Designing a minibinder for an MH2 domain-containing protein

The target is an MH2 domain-containing protein from Percomorphaceae, or possibly one domain of it: MTSGGHRSHWCSVAYWEQRTRVGRLYPAHEPSLSIFYDLPQGTGLCLRGSSSSVQQIRSKIGFGIILSREPDGVWVYNRSQHPVFVHSPTLDPPSARGLSVKRVMPGFSLKVFDYECSSWMAEHSVKPESQEGPWDPHSVRISFAKGWGPCYSRQFITSCPCWLEVLLNNHR

The starting binder has 71 residues: QKISIDIPPYQQLSPEELLKKAKELERIFRRLLSSGDGKISKKRKEKLLFYIMWFRTRAERAMIDAWLKRQ

The predicted pose of the binder on its target:
Amino acid sequence: MTSGGHRSHWCSVAYWEQRTRVGRLYPAHEPSLSIFYDLPQGTGLCLRGSSSSVQQIRSKIGFGIILSREPDGVWVYNRSQHPVFVHSPTLDPPSARGLSVKRVMPGFSLKVFDYECSSWMAEHSVKPESQEGPWDPHSVRISFAKGWGPCYSRQFITSCPCWLEVLLNNHR
Amino acid sequence: QKISIDIPPYQQLSPEELLKKAKELERIFRRLLSSGDGKISKKRKEKLLFYIMWFRTRAERAMIDAWLKRQ
Repeated sequence: MTSGGHRSHWCSVAYWEQRTRVGRLYPAHEPSLSIFYDLPQGTGLCLRGSSSSVQQIRSKIGFGIILSREPDGVWVYNRSQHPVFVHSPTLDPPSARGLSVKRVMPGFSLKVFDYECSSWMAEHSVKPESQEGPWDPHSVRISFAKGWGPCYSRQFITSCPCWLEVLLNNHR
Repeated sequence: QKISIDIPPYQQLSPEELLKKAKELERIFRRLLSSGDGKISKKRKEKLLFYIMWFRTRAERAMIDAWLKRQ
């Protein structure tokens, strides 16, 4: 990423409720993006509104998360009062035995995407086997309050009531 | 019945190419609804609709990227 570039964005955030896209893509330009449901006078991406059918789970988003671009990758800080569940290709073990969905408890941070690891995987044509949808090596998936995958009752993220897809630009 | 979708490097596809893929999937979806006399499973229908939205979402991203580059 060039420091002299104009207002280049580093990702676009898609909000989903199960299999339904909600709202427009949100391009993130600043290094830190707050994504929340109920944060008075908050700036960033507010997920409040639209469908009432999932309002109880939406309320668990609360103060939400902070999504940050750092020199080594992308980090999530969970500012909500409930667990947040994350996956990206760089979180899977090298054996690729299964989907590695990580839990981020309230008040904790986790590196959810590693730029160097992603570059290595691309160079060596590594593909995770348990991805729903076409392979996307630059996608981070974040579900509020509900996990998915082999260790959870929901097998696919498209069964989660409130989730984000972070579409990363090239880290160059 | 599994649906296999070959994906070129999608990050290099234009918005038009991504929408073309979504339209191809929409045609397959309509054919399955017509031929099945309502027998297509709910799970298969939902999976196909998600793939259509997957390509439309990437098309939207490509349009935003192009617009921001012109700014």

The binder's second helix lies across target strands carrying Trp16, Trp163, Glu165 and Leu167. Surrounding target loops present His9, Arg19, Arg21, Leu25, Pro134, Asp136 and His138, and the binder's N-terminal loop reaches the last three. All structures and outcomes here are computed rather than measured, with each outcome drawn from comparing how two predicted interfaces score. Each trial alters the working design, meaning the best so far, and is judged against it.

1. What does E60I+L68P do to the second helix? Prediction: It scores below the working design and is dropped. Binder Glu60 forms a salt bridge with target Arg21 and a hydrogen bond to the backbone of target Leu25, whereas isoleucine only rests against that leucine. Binder Leu68 meets target His9 and His29, but proline finds no lasting partner. Lost polar bonds and proline's tendency to disturb helices could both contribute.

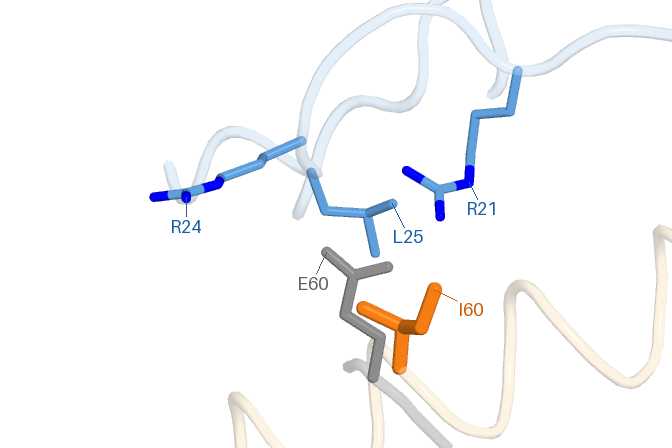
E60I beside target Arg21, Arg24 and Leu25, with the old side chain gray, the new one orange and target residues blue. Only one of the repeated predictions is pictured each time, with dashes for its possible hydrogen bonds; the description keeps to bonds found in a majority of the models.

2. How does T57K, in the middle of that helix, fare? Prediction: The variant lands far below the working design and is discarded. Binder Thr57 hydrogen-bonds to target Arg21. With lysine, the binder cannot be placed reliably, so its contacts are unknown. A long, positive side chain may crowd and repel that arginine.

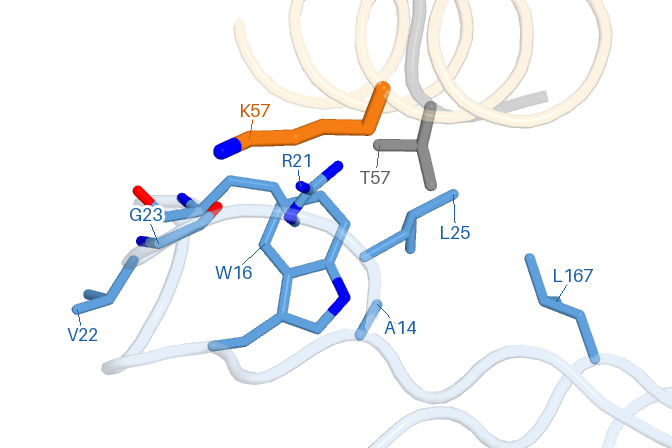
T57K, with the variant laid onto the earlier design's pose, near target Trp16, Arg21 and Leu25.

3. What follows from F55Q, also in the second helix? Prediction: It scores below the working design, so phenylalanine stays. Binder Phe55 lies against target Pro134, which glutamine only grazes. Binder Trp54 gains a hydrogen bond to target Glu165, but binder Met53 leaves target Arg21 and binder Glu60 loses its backbone bond. A polar amide probably suits the nonpolar proline ring less well.

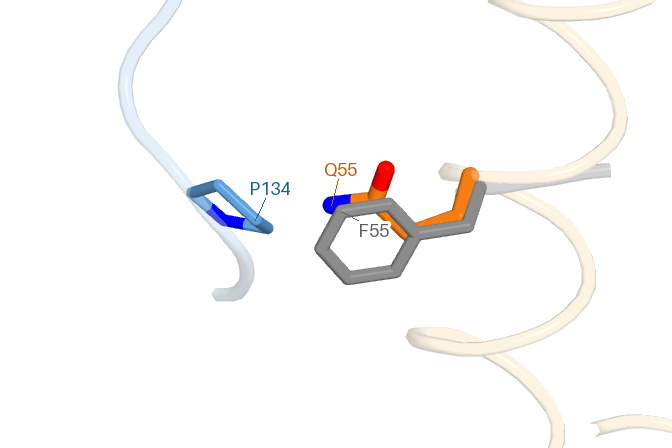
F55Q next to target Pro134.

4. Does D65T, late in the second helix, matter? Prediction: The two designs score about level, and the replacement is not kept. Aspartate and threonine both touch and hydrogen-bond to target His9, suggesting that negative charge is unnecessary here.

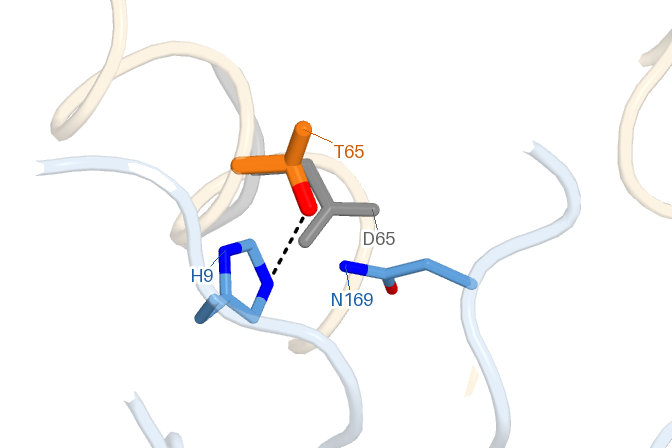
D65T with target His9 and Asn169.

5. What about F29Y, in the first helix? Prediction: It scores above the working design and takes its place. Neither ring holds a steady contact with the target, although binder Phe50 now reaches target Gly133. The added hydroxyl may act indirectly; the contacts do not clearly explain the gain.

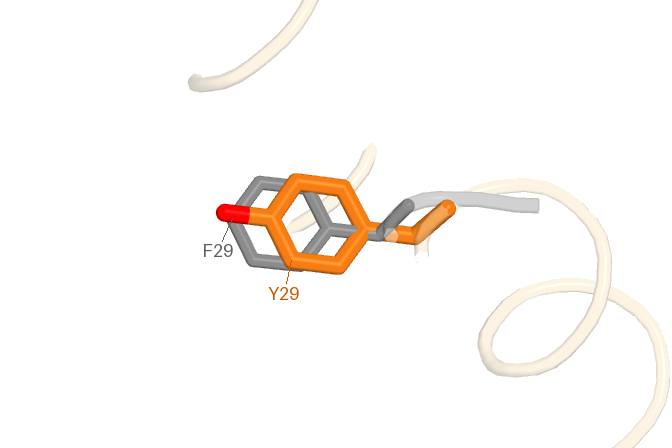
F29Y, with no target residue close enough to be drawn.

6. How does the N-terminal loop respond to Y10N? Prediction: The result is roughly even with the working design, which keeps tyrosine. Binder Tyr10 lies against target Trp135 and Asp136 and hydrogen-bonds to the former's backbone. Asparagine retains none of this, and binder Phe50 leaves target Gly133, so these contacts appear dispensable.

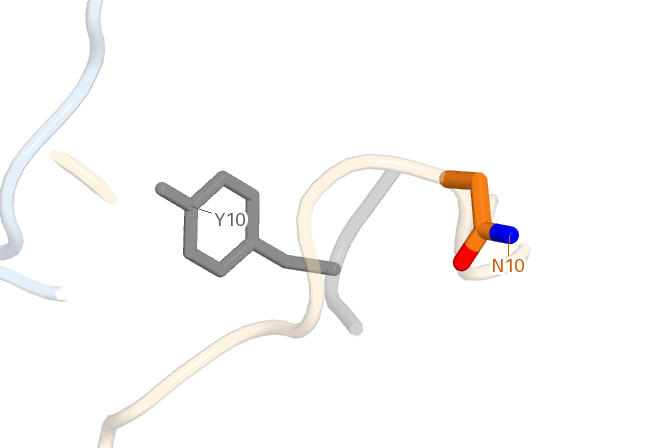
Y10N, with the old binder laid onto the new pose and no target residue near enough to draw.

7. What happens with Q11R+D65L? Prediction: The pair scores above the working design and is carried forward. In the binder's loop, Gln11 hydrogen-bonds to target His138; the longer arginine lies against that histidine and bonds to the backbone of target Leu168. Binder Leu65 gives up the hydrogen bond to target His9 and only brushes the surface, while binder Arg61 gains one to target Asn169. The new backbone bond may help, but neither replacement is tested alone.

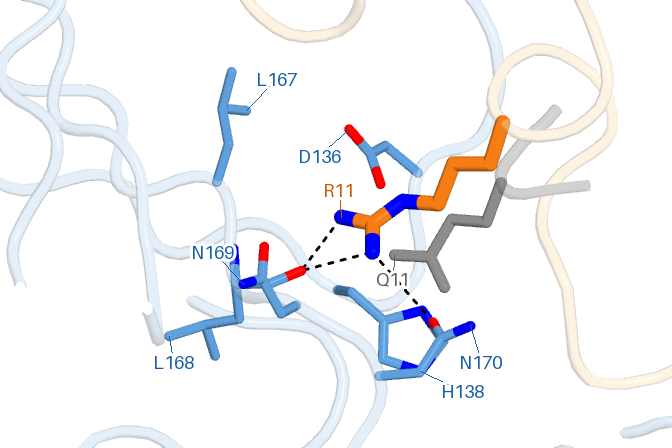
Q11R among target His138, Leu168, Asn169 and Asn170.

8. Does K69H, near the binder's C-terminus, make a difference? Prediction: It scores about the same as the working design and is left out. Both side chains touch target His6, so the lysine's charge seems to add little.

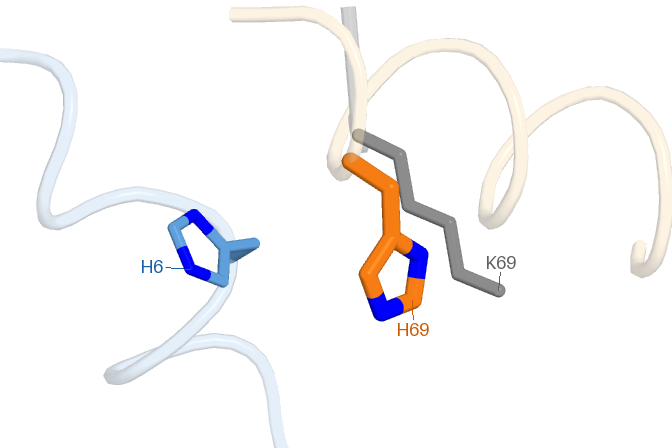
K69H beside target His6.

9. What is the effect of W54R, midway along the second helix? Prediction: The score falls far below that of the working design, which stands. Binder Trp54 sits against target Pro134. Arginine trades this for a salt bridge with target Glu165, and binder Arg11 gains another with target Asp136. The new charge pairs apparently cannot replace an aromatic face against the proline.

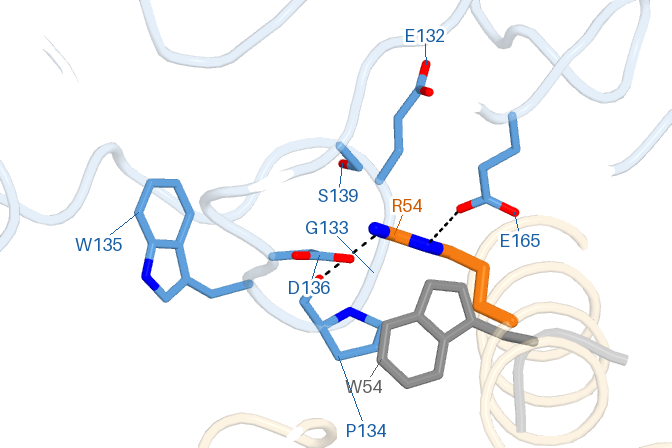
W54R near target Pro134, Asp136 and Glu165.

10. Where does K47I+F50M+W54F, along one face of that helix, land? Prediction: It comes out above the working design, and all three replacements are kept. Binder Lys47 only grazes target Glu132, whereas isoleucine settles against target Phe156. Binder Met50 leaves the phenylalanine's target partners, Trp16, Arg19, Thr158 and Trp163, for Pro134 and Phe156. Binder Phe54 keeps a ring on target Pro134 and also meets Asp136. Binder Lys43 and Glu46 join in around target Phe156, and the lysine forms a salt bridge with target Glu132, though binder Thr57 loses its hydrogen bond. Covering the target's phenylalanine plausibly helps, but the credit belongs to the set.

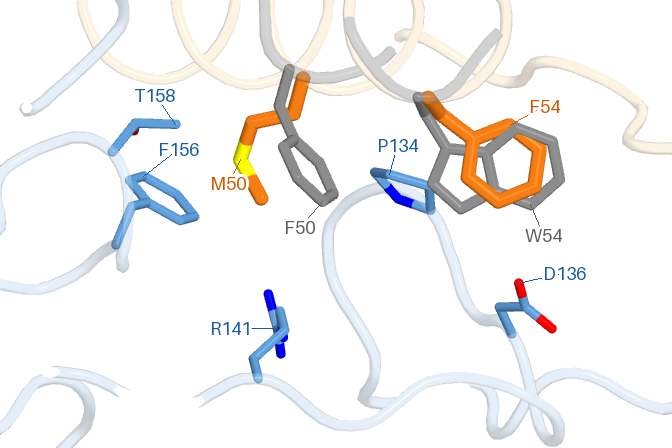
F50M+W54F, with the old binder laid onto the new pose, near target Pro134, Asp136 and Phe156.

11. What comes of S14T+L49Y? Prediction: It roughly ties with the working design and is not adopted. Binder loop position 14 has no steady target partner either way. In the second helix, Tyr49 keeps leucine's contact with target Arg19 and adds a hydrogen bond to its backbone. Binder Met53, however, parts from target Thr158 and Trp163, perhaps cancelling any gain.

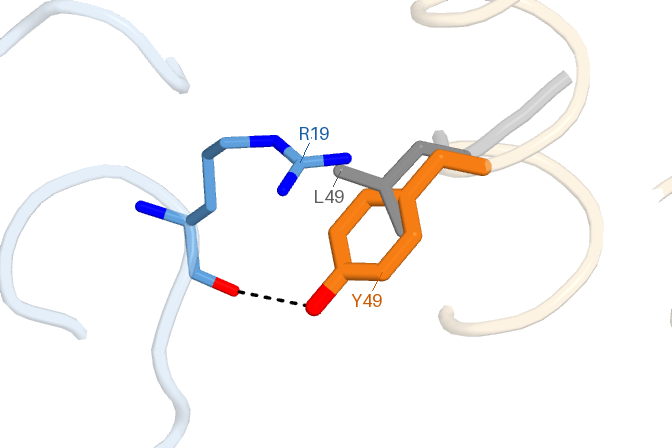
L49Y beside target Arg19.

12. How does R11I+F54L+L68I compare? Prediction: It scores below the working design and is set aside. Binder Ile11 loses arginine's contact with target His138 and its hydrogen bonds to target Leu168 and Asn170, and neighboring loop contacts shift. Binder Leu54 still touches target Pro134 but not Asp136, while binder Ile68 keeps target His9 and adds His6. The missing bonds or the missing ring could be responsible.

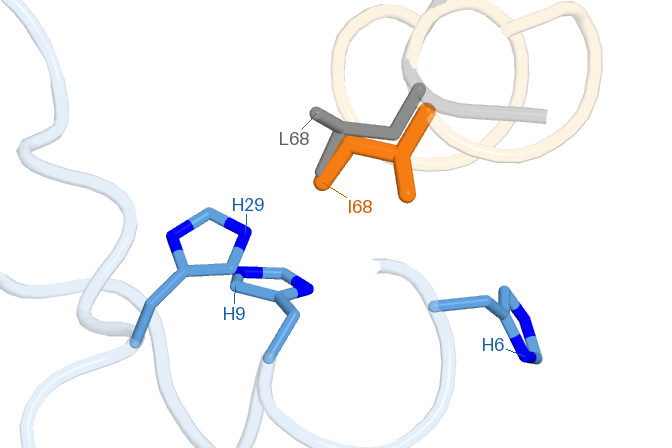
L68I with target His6, His9 and His29.

13. What does K39A+L49Y+L65N bring? Prediction: The score is essentially unchanged, and the working design stays. Binder loop position 39 holds no target contact before or after. Binder Asn65 hydrogen-bonds to target His9, and binder Tyr49 and Tyr29 to target Arg19. Binder Met53 again loses target Thr158 and Trp163, which may offset the extra bonds.

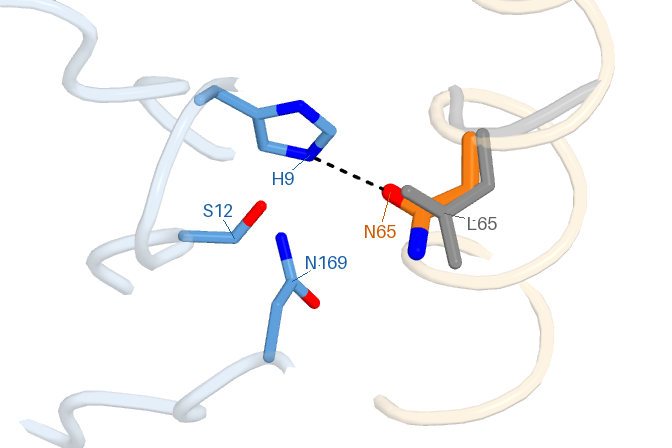
L65N near target His9, Ser12 and Asn169.

14. How does the second helix take K43E+Y51I+R61I? Prediction: This set scores far below the working design and is dropped. Reversing the charge at binder position 43 removes the salt bridge with target Glu132. Binder Ile51 still meets target Pro134 but lacks tyrosine's hydrogen bonds to target Lys127 and the Gly133 backbone. Binder Ile61 adds contact with target Ser12 and Leu25 but loses the bond to Asn169. Extra packing seems a poor exchange for these polar links, though their separate costs are unknown.

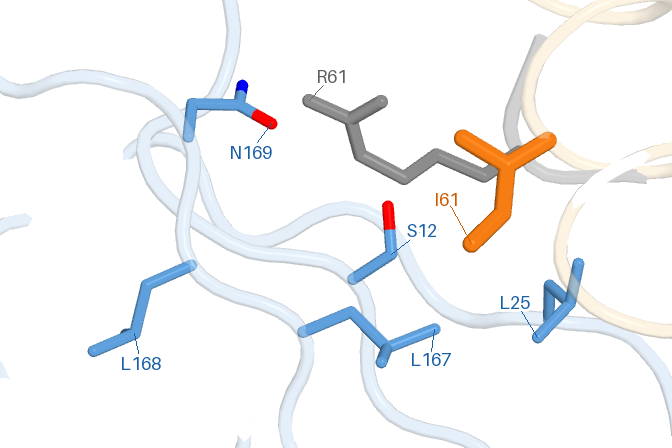
R61I among target Ser12, Leu25, Leu167 and Asn169.

15. What results from Y10H+I28R+K69A? Prediction: It scores on a par with the working design and is not kept. Binder His10 preserves tyrosine's hydrogen bond to target Asp136. Position 28, in the binder's first helix, has no steady target partner, and binder Ala69 only skims target His6, so the interface changes little.

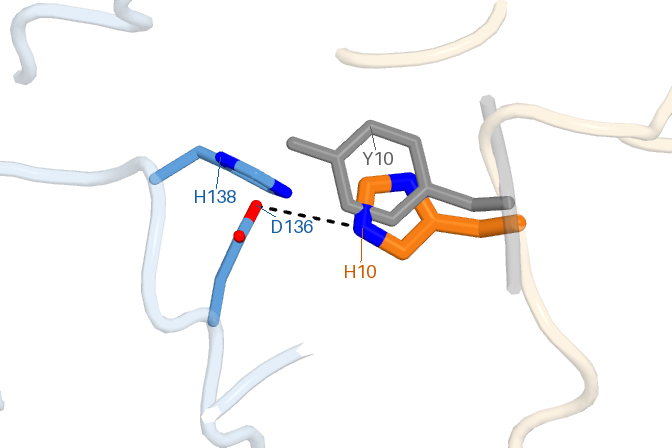
Y10H beside target Asp136 and His138.

The best design overall comes from trial 10 and carries Q11R+F29Y+K47I+F50M+W54F+D65L. It scores far above the start, and its interface is predicted with confidence.

Its sequence is: QKISIDIPPYRQLSPEELLKKAKELERIYRRLLSSGDGKISKKRKEILLMYIMFFRTRAERAMILAWLKRQ

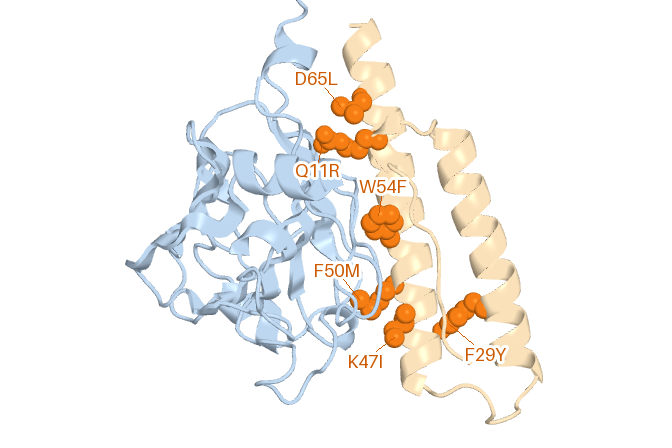
The whole final complex, with the target pale blue, the binder pale orange and side chains that differ from the start as orange spheres.

The predictions favor a helix that covers target Pro134 and Phe156 with nonpolar and aromatic side chains, here binder Ile47, Met50, Tyr51 and Phe54, while binder Met53 lies against target Trp16 and Trp163. Around this patch they favor complementary charges: binder Lys43 with target Glu132, Glu46 with target Arg19, Arg58 with target Asp136 and Glu165, and Glu60 with target Arg21. Binder Arg11 and Arg61 add hydrogen bonds near the target's C-terminus. Most of these preferences rest on grouped replacements or contacts alone; binder Tyr29 helps by itself, for unclear reasons.

Binder positions 10, 65 and 69 appear tolerant. The predictions disfavor arginine at binder position 54, glutamine at 55 and lysine at 57. Less certainly, they argue against proline in the second helix and against exchanging the binder's polar anchors at 11, 51, 60 and 61 for isoleucine.